The target was a RelE/ParE family toxin of a type II toxin-antitoxin system from Dysgonomonas.

Target sequence: MKVVYHRNVAEYLNELVDILYDKEYFGFKEFAYDYVDWIFEQIELSIHRKVKKQAPRHFEKYSQGLSYVVYKRNSNTSWYVFFLKQEDTYLIFYIGNNHNCAQYF

Starting nanobody, numbered sequentially along the chain: DVQLVESGGGSVQAGGSLRLSCAASGKTSNIILMGWFRQAPGKEREGVAAGDRDGGGTYYADSVKGRFTVSLDNAENTVYLQMNSLKPEDTALYYCAALSLFGTPGGRLEAHLYWGQGTQVTVSS

Predicted structure:
Amino acid sequence: MKVVYHRNVAEYLNELVDILYDKEYFGFKEFAYDYVDWIFEQIELSIHRKVKKQAPRHFEKYSQGLSYVVYKRNSNTSWYVFFLKQEDTYLIFYIGNNHNCAQYF
Amino acid sequence: DVQLVESGGGSVQAGGSLRLSCAASGKTSNIILMGWFRQAPGKEREGVAAGDRDGGGTYYADSVKGRFTVSLDNAENTVYLQMNSLKPEDTALYYCAALSLFGTPGGRLEAHLYWGQGTQVTVSS
Repeated sequence: MKVVYHRNVAEYLNELVDILYDKEYFGFKEFAYDYVDWIFEQIELSIHRKVKKQAPRHFEKYSQGLSYVVYKRNSNTSWYVFFLKQEDTYLIFYIGNNHNCAQYF
Repeated sequence: DVQLVESGGGSVQAGGSLRLSCAASGKTSNIILMGWFRQAPGKEREGVAAGDRDGGGTYYADSVKGRFTVSLDNAENTVYLQMNSLKPEDTALYYCAALSLFGTPGGRLEAHLYWGQGTQVTVSS
């Protein structure tokens, strides 16, 4: 199994690290890495085992025919991962949390 | 909008202990990290300790590791700081802070740090 991230997703996750690493936002670099590593680990360890659903039409702007899975971080925060599967490869087109995504479901 | 209300500051002899608490109210669902900063006279404000609201991790400045413990009560939206083996250099104004993380319509992340009013901790030798 191989996971490949669309450039926009890679940029988004790098931006998340930069935000969480900022000293004005506590500046604990271990937290920033732990938070982003959790997202990568959830996808890379388990996306092939998750129950997959068809993405709502709103998300067709990123690609046609997307599937999605949901990763709950806690009772209030969920991460939605949108992808295409081609053979043994998962191409990740969009990642958002419930505040980005829930209104379109 | 998040409001933070601190309590537990005061004066103590070196070697003593204090426990700070801070309750959050308002739009608390976006809070991902709660913790404490401090500012001593003539010094820059520094992060002291924080708890990851979601994953349970705790994070500390090197100067307080092993002496301070941060903990969270997510049901009460409250963060605590147990301060043990206090030293005169721990004297500062301590601020509760909460980091919220939320998305925008364009899918970009934004962060906002909310602050309490501060509570004084004074450690005498």

All structures and binding changes here were computed from each variant's modelled interface, not measured.

## Gly35Trp

Gly35, in the binder's CDR1, made only glancing contact with target Phe26. Replacing it with tryptophan was predicted to impair binding severely, and the starting design remained the baseline. The mutant could not be placed reliably on the target. Glycine has no side chain, so a likely explanation is that the large indole ring crowded the space occupied by target Phe26.

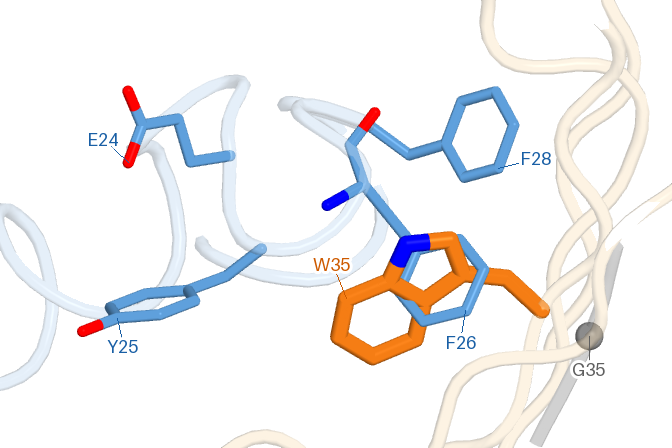
Gly35Trp laid onto the baseline pose near target Tyr25, Phe26 and Phe28, with the old residue in gray, the new one in orange and target residues in blue. Only one of the repeated predictions is pictured each time, with dashes for its possible hydrogen bonds; the discussion ignores those that don't recur across predictions.

## Asp54Tyr

In CDR2, binder Asp54 lay against target Arg73 and Asn74 and hydrogen-bonded to the latter. Tyrosine here was predicted to be neutral and was not kept. It touched only target Asn74, without the hydrogen bond, which suggested that the aspartate's other interactions contributed little in this design.

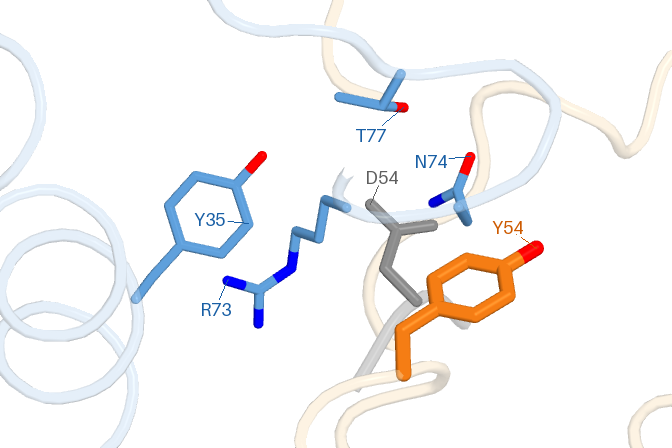
Asp54Tyr beside target Tyr35, Arg73, Asn74 and Thr77.

## Ala97Ile

Ala97, at the base of the binder's CDR3, rested against target Phe26. The computed effect of isoleucine was negligible, and the baseline stood.

Ile97 had no steady target contact. Binder Leu33 and Ala50 also lost target Phe26, and binder Leu99 lost target Tyr25. In exchange, binder Phe37, Leu101 and Arg108 reached target Tyr25, Trp79 and Tyr12, respectively. The bulkier side chain apparently redistributed the packing without a net gain.

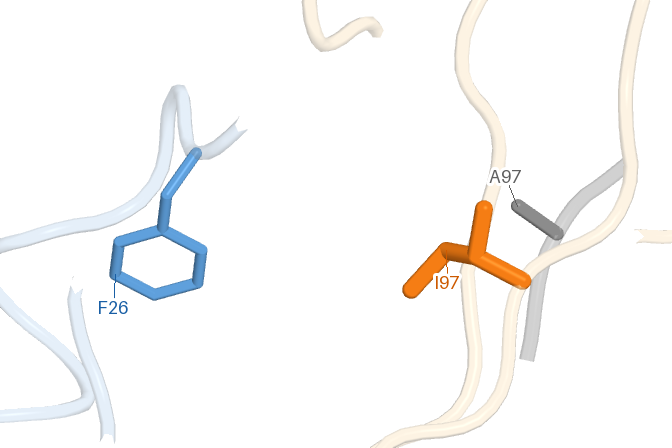
Ala97Ile with target Phe26.

## Tyr59Met + Gly107Ala + Arg108Tyr

Binder Tyr59, in CDR2, packed against target Phe28, Glu30 and Phe31 and hydrogen-bonded to Asp34. In CDR3, Gly107 grazed target Tyr12, Tyr94 and Asn100, while Arg108 formed a salt bridge with target Glu15.

Together, the three mutations were computed to be strongly unfavorable, and no dependable model of the complex emerged. Losing the ring at 59 or the charge at 108 could have contributed, as could restricting the backbone at 107, but the effects could not be separated.

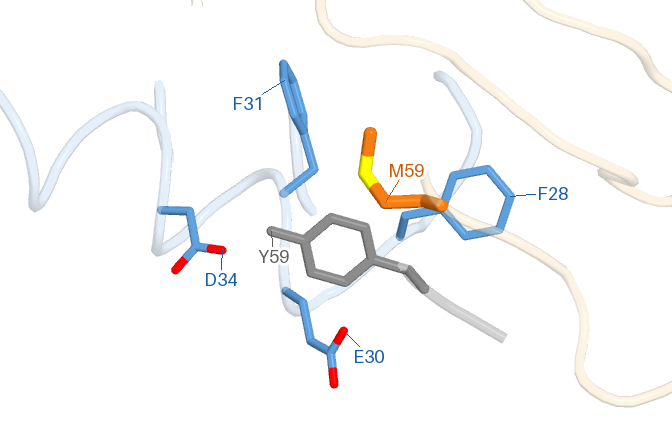
Tyr59Met with target Phe28, Glu30, Phe31 and Asp34.

## Tyr59Gln

This mutant changed only binder Tyr59, the partner of target Phe28, Glu30, Phe31 and Asp34. Glutamine was predicted to be deleterious, and the binder's placement became uncertain. Glutamine can form hydrogen bonds but has no aromatic face, so it was probably a poor substitute beside two target phenylalanines.

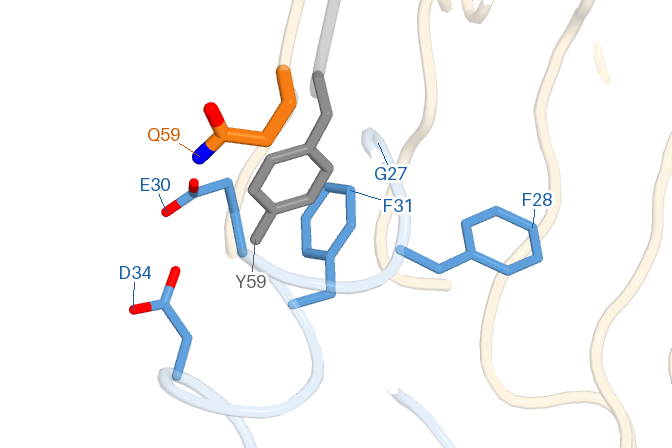
Tyr59Gln near target Phe28, Glu30, Phe31 and Asp34.

## Asp54Trp

Tryptophan replaced the CDR2 aspartate that contacted target Arg73 and Asn74. Predicted binding was essentially unchanged, so aspartate stayed. Trp54 lay against target Asn74 and Asn76. Tolerance of such a large ring suggested that there was room here, though little to gain from filling it.

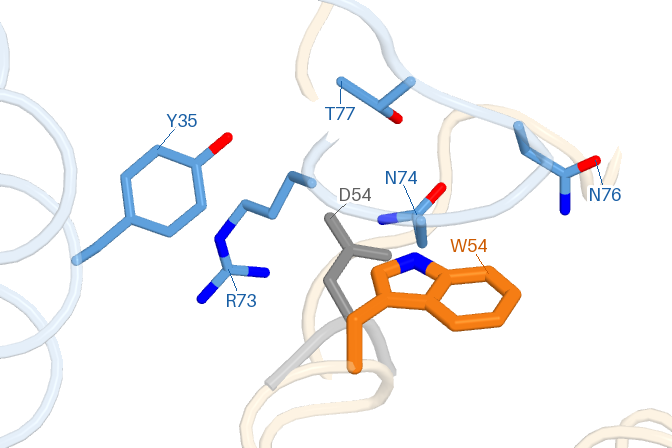
Asp54Trp among target Tyr35, Arg73, Asn74, Asn76 and Thr77.

## Asp54Gln

Binder Asp54, with its hydrogen bond to target Asn74 and its contact with Arg73, was changed to the longer, uncharged glutamine. This was predicted to be neutral and was not carried forward.

Gln54 touched and hydrogen-bonded to target Tyr35, Arg73 and Thr77, with an additional backbone hydrogen bond to Arg73. Elsewhere, binder Leu109 reached target Ile19, and binder Arg108 lost its salt bridge to target Glu15. Interface hydrogen bonds replace bonds to water, which may be why a richer network brought no predicted advantage.

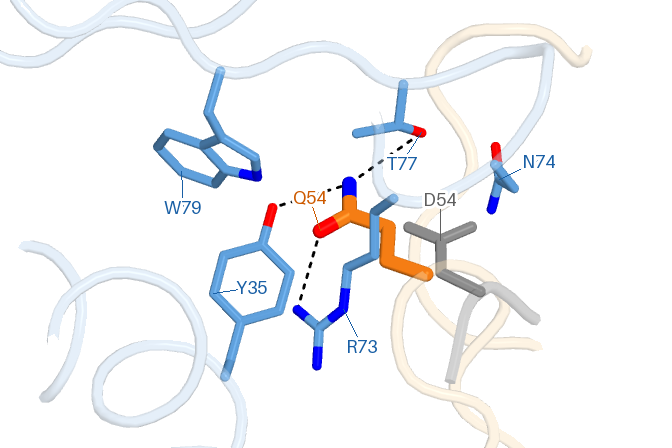
Asp54Gln with target Tyr35, Arg73, Asn74, Thr77 and Trp79.

## Leu109Ile

Leu109, in the binder's CDR3, sat against Tyr12 and Leu16 on a target helix. Its isomer isoleucine was predicted to improve binding, and this mutant became the baseline.

Ile109 kept both contacts and added target Glu15 and Ile19. Binder Ser29 gained a backbone hydrogen bond to target His99, and binder Thr104 and Pro105 met target Tyr94 and Asn8, respectively. The salt bridge from binder Arg108 to target Glu15 was lost. Isoleucine branches closer to the backbone than leucine, and that shape plausibly fitted the helix's hydrophobic face better.

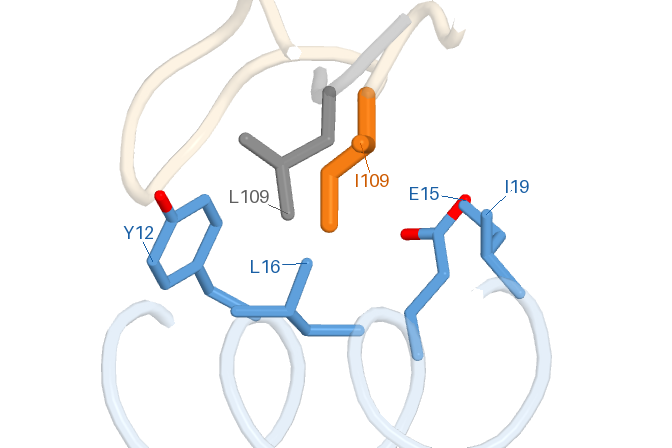
Leu109Ile, with the old binder laid onto the new pose, beside target Tyr12, Glu15, Leu16 and Ile19.

## Asp54Ser + Tyr59Asn + Ala111Asn

In the new baseline, binder Asp54 hydrogen-bonded to target Tyr35 and Thr77, touched Arg73 and had a backbone hydrogen bond with Asn74. Binder Tyr59 still engaged target Phe28, Glu30, Phe31 and Asp34, and Ala111 in CDR3 touched target Tyr25. The triple mutant was computed to be unfavorable and was dropped.

Ser54 contacted target Tyr35 and Arg73, while Asn111 reached target Ile19 and hydrogen-bonded to Tyr25. Asn59 kept its other neighbors but lost target Asp34. Target Phe31 gained contact with binder Ala50 and lost binder Ile32. Given the Tyr59Gln result, removing the tyrosine was a plausible cause, although it was not isolated here.

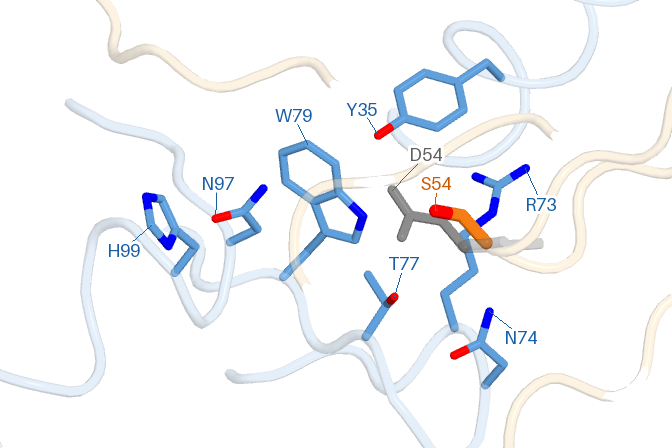
Asp54Ser near target Tyr35, Arg73, Asn74 and Thr77.

## Gly35Arg + Arg53Gln + Ile109Arg

Binder Gly35 lay just within reach of target Phe26, and Arg53 in CDR2 had a backbone hydrogen bond with target Asn74. Binder Ile109 covered target Tyr12, Glu15, Leu16 and Ile19. Changing all three was predicted to be highly deleterious and left the binding geometry unresolved. Two of the mutations put long, charged side chains beside hydrophobic target residues, where burial would probably be costly, but no single one could be blamed.

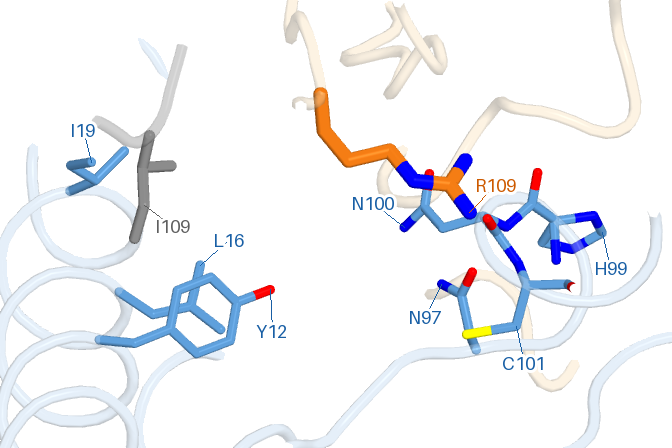
Ile109Arg laid onto the baseline pose, with target Tyr12, Leu16, Ile19 and His99.

## Ile32Asn

Ile32, in the binder's CDR1, nestled against target Phe31 and Tyr35. With asparagine in its place, binding was predicted to be greatly impaired, and the complex could not be modelled with confidence. The two side chains are broadly similar in size, so the likely problem was a polar amide where the target's aromatic rings favored hydrocarbon.

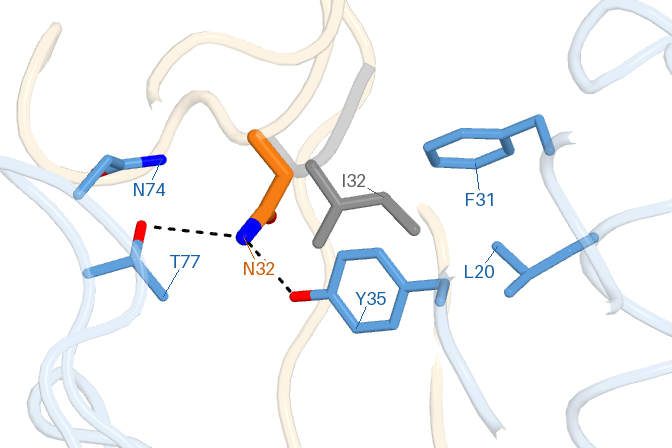
Ile32Asn with target Leu20, Phe31, Tyr35, Asn74 and Thr77.

## Asp52Ser + Gly55Leu + His112Arg

In CDR2, Asp52 touched target Phe31 and formed a salt bridge with Arg73, which binder Gly55 only brushed. His112, in CDR3, had no consistent target contact. The combination was computed to be favorable, and all three mutations joined Leu109Ile in the baseline.

Leu55 packed against target Phe31, Asp34, Tyr35 and Arg73. Ser52 kept target Phe31 without the salt bridge, and Arg112 found no steady partner. Binder Ile31 and Asp54 gained hydrogen bonds to target Asn76, the former through the backbone, and binder Ile32 reached target His99. Binder Ser29 lost its bond to His99, while binder Asp54 and Tyr59 lost packing with target Arg73 and Asp34, respectively. Leucine's added hydrophobic surface may have outweighed these losses, but none of the mutations was tested alone.

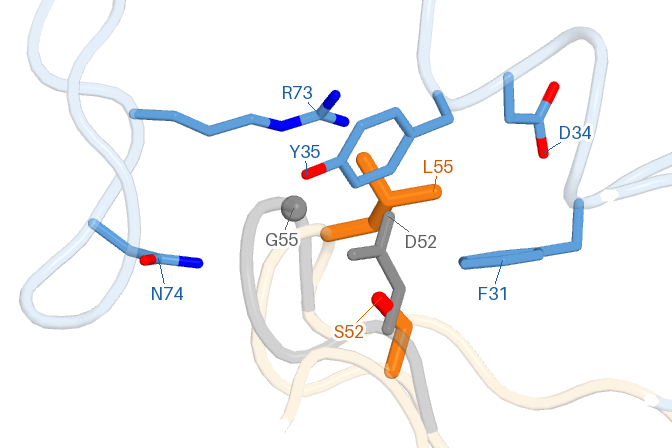
Gly55Leu and Asp52Ser with target Phe31, Asp34, Tyr35, Arg73 and Asn74.

## Asn30Ser + Leu33Ile + Pro105Gly

In CDR1, Asn30 lightly touched target His99, and Leu33 packed against target Phe26 and Phe31. Pro105, in CDR3, had marginal contact with target Lys61. The prediction for this mutant was strongly unfavorable, with no trustworthy placement on the target. Isoleucine's shape may have fitted the two phenylalanines poorly, or glycine may have loosened CDR3. A contribution from Ser30 could not be excluded.

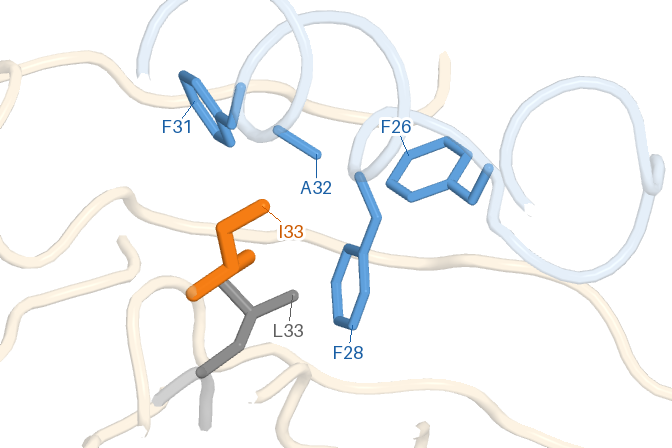
Leu33Ile beside target Phe26, Phe28, Phe31 and Ala32.

## Tyr59Ser

Binder Tyr59 still lay across target Phe28, Glu30 and Phe31 and hydrogen-bonded to Asp34. Serine was predicted to impair binding sharply and gave no reliable complex. It retained a hydroxyl, but was probably too short either to cover the target's phenylalanines or to reach its aspartate.

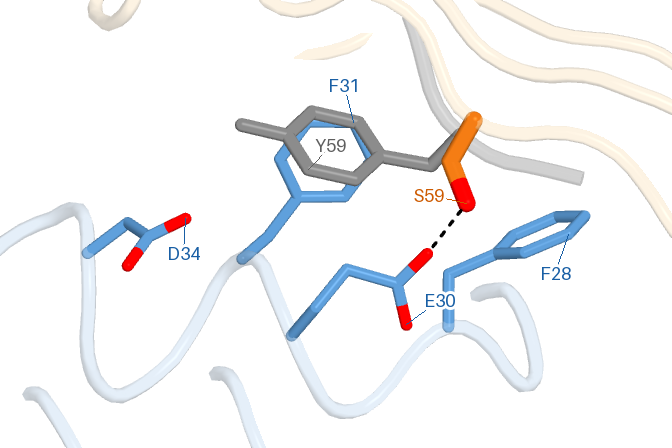
Tyr59Ser with target Phe28, Glu30, Phe31 and Asp34.

## Tyr59Phe + Phe102Trp + Arg108Ser

This mutant removed the hydroxyl of binder Tyr59, the hydrogen-bond partner of target Asp34. In CDR3, it enlarged Phe102, which skimmed target His99 and Asn100, and replaced Arg108, by then salt-bridged to target Glu11 and Glu15.

The set was predicted to be strongly deleterious, and its contacts could not be assigned with confidence. The outcome was consistent with a role for the tyrosine hydroxyl, but crowding at 102 or the lost charge at 108 could also have explained it.

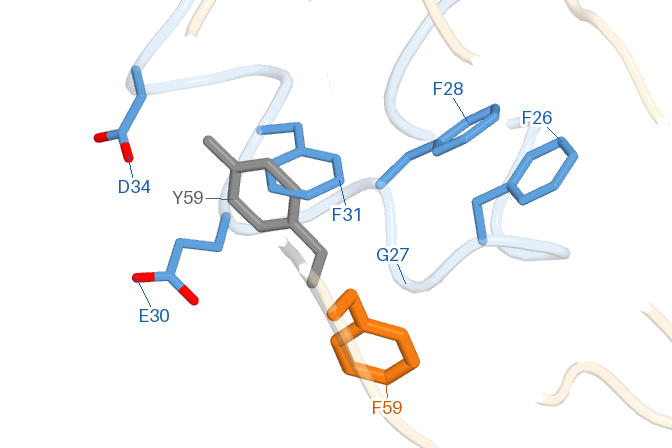
Tyr59Phe near target Phe26, Phe28, Glu30, Phe31 and Asp34.

## Glu110Val

Glu110, in the binder's CDR3, made no persistent contact with the target. Valine was predicted to be beneficial and was carried forward. It had no steady target contact either, but neighboring Ile109 gained a backbone hydrogen bond to target Glu15. Direct contacts at 110 did not explain the result. Valine may have altered the loop's shape, or removing a negative charge may have eased repulsion from target Glu11 and Glu15.

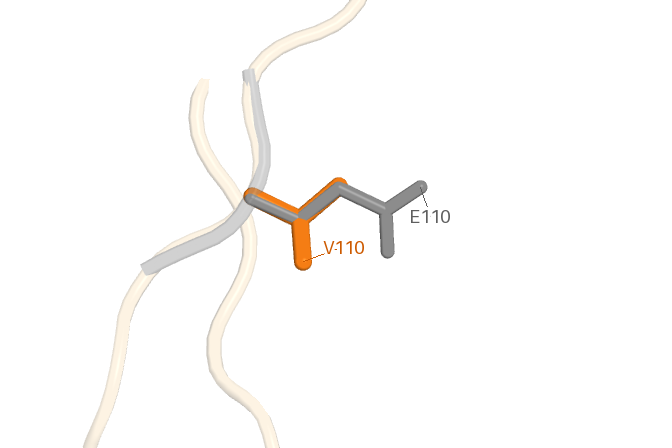
Glu110Val, with no target residue close enough to be drawn.

## Final design

The best design carried Asp52Ser + Gly55Leu + Leu109Ile + Glu110Val + His112Arg. It was predicted to bind far better than the starting nanobody, and its interface was modelled with confidence.

Final sequence: DVQLVESGGGSVQAGGSLRLSCAASGKTSNIILMGWFRQAPGKEREGVAAGSRDLGGTYYADSVKGRFTVSLDNAENTVYLQMNSLKPEDTALYYCAALSLFGTPGGRIVARLYWGQGTQVTVSS

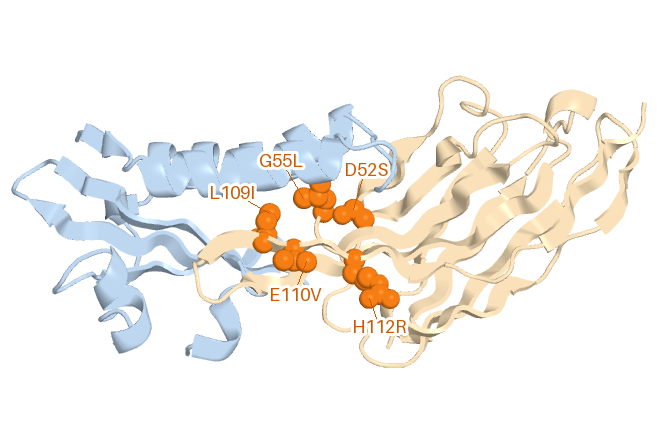
The final complex, with the target in pale blue, the binder in pale orange and side chains that differ from the start as orange spheres.

## What the predictions favored

The predictions favored closely fitted hydrophobic contact with target Tyr25, Phe26, Phe28, Phe31 and Tyr35, supplied by binder residues including Ile32, Leu33, Phe37, Ala50, Tyr59 and Leu99. Single mutations most clearly supported a nonpolar side chain at 32 and tyrosine at 59, which combined ring packing with a hydrogen bond to target Asp34. Leu55 extended this surface and was favored together with Ser52 and Arg112.

In CDR3, the preferred residues were isoleucine at 109, against target Tyr12, Leu16 and Ile19, and valine over glutamate at 110. Binder position 54 accepted aromatic or polar replacements without gain, and 97 tolerated isoleucine. Individual salt bridges appeared expendable, since two favorable mutants each lost one.

The predictions argued against bulk at binder position 35, a polar residue at 32 and every tested replacement of Tyr59. Less certainly, because they appeared only in combinations, arginine at 109, isoleucine at 33 and the removal of Arg108 were also changes to avoid.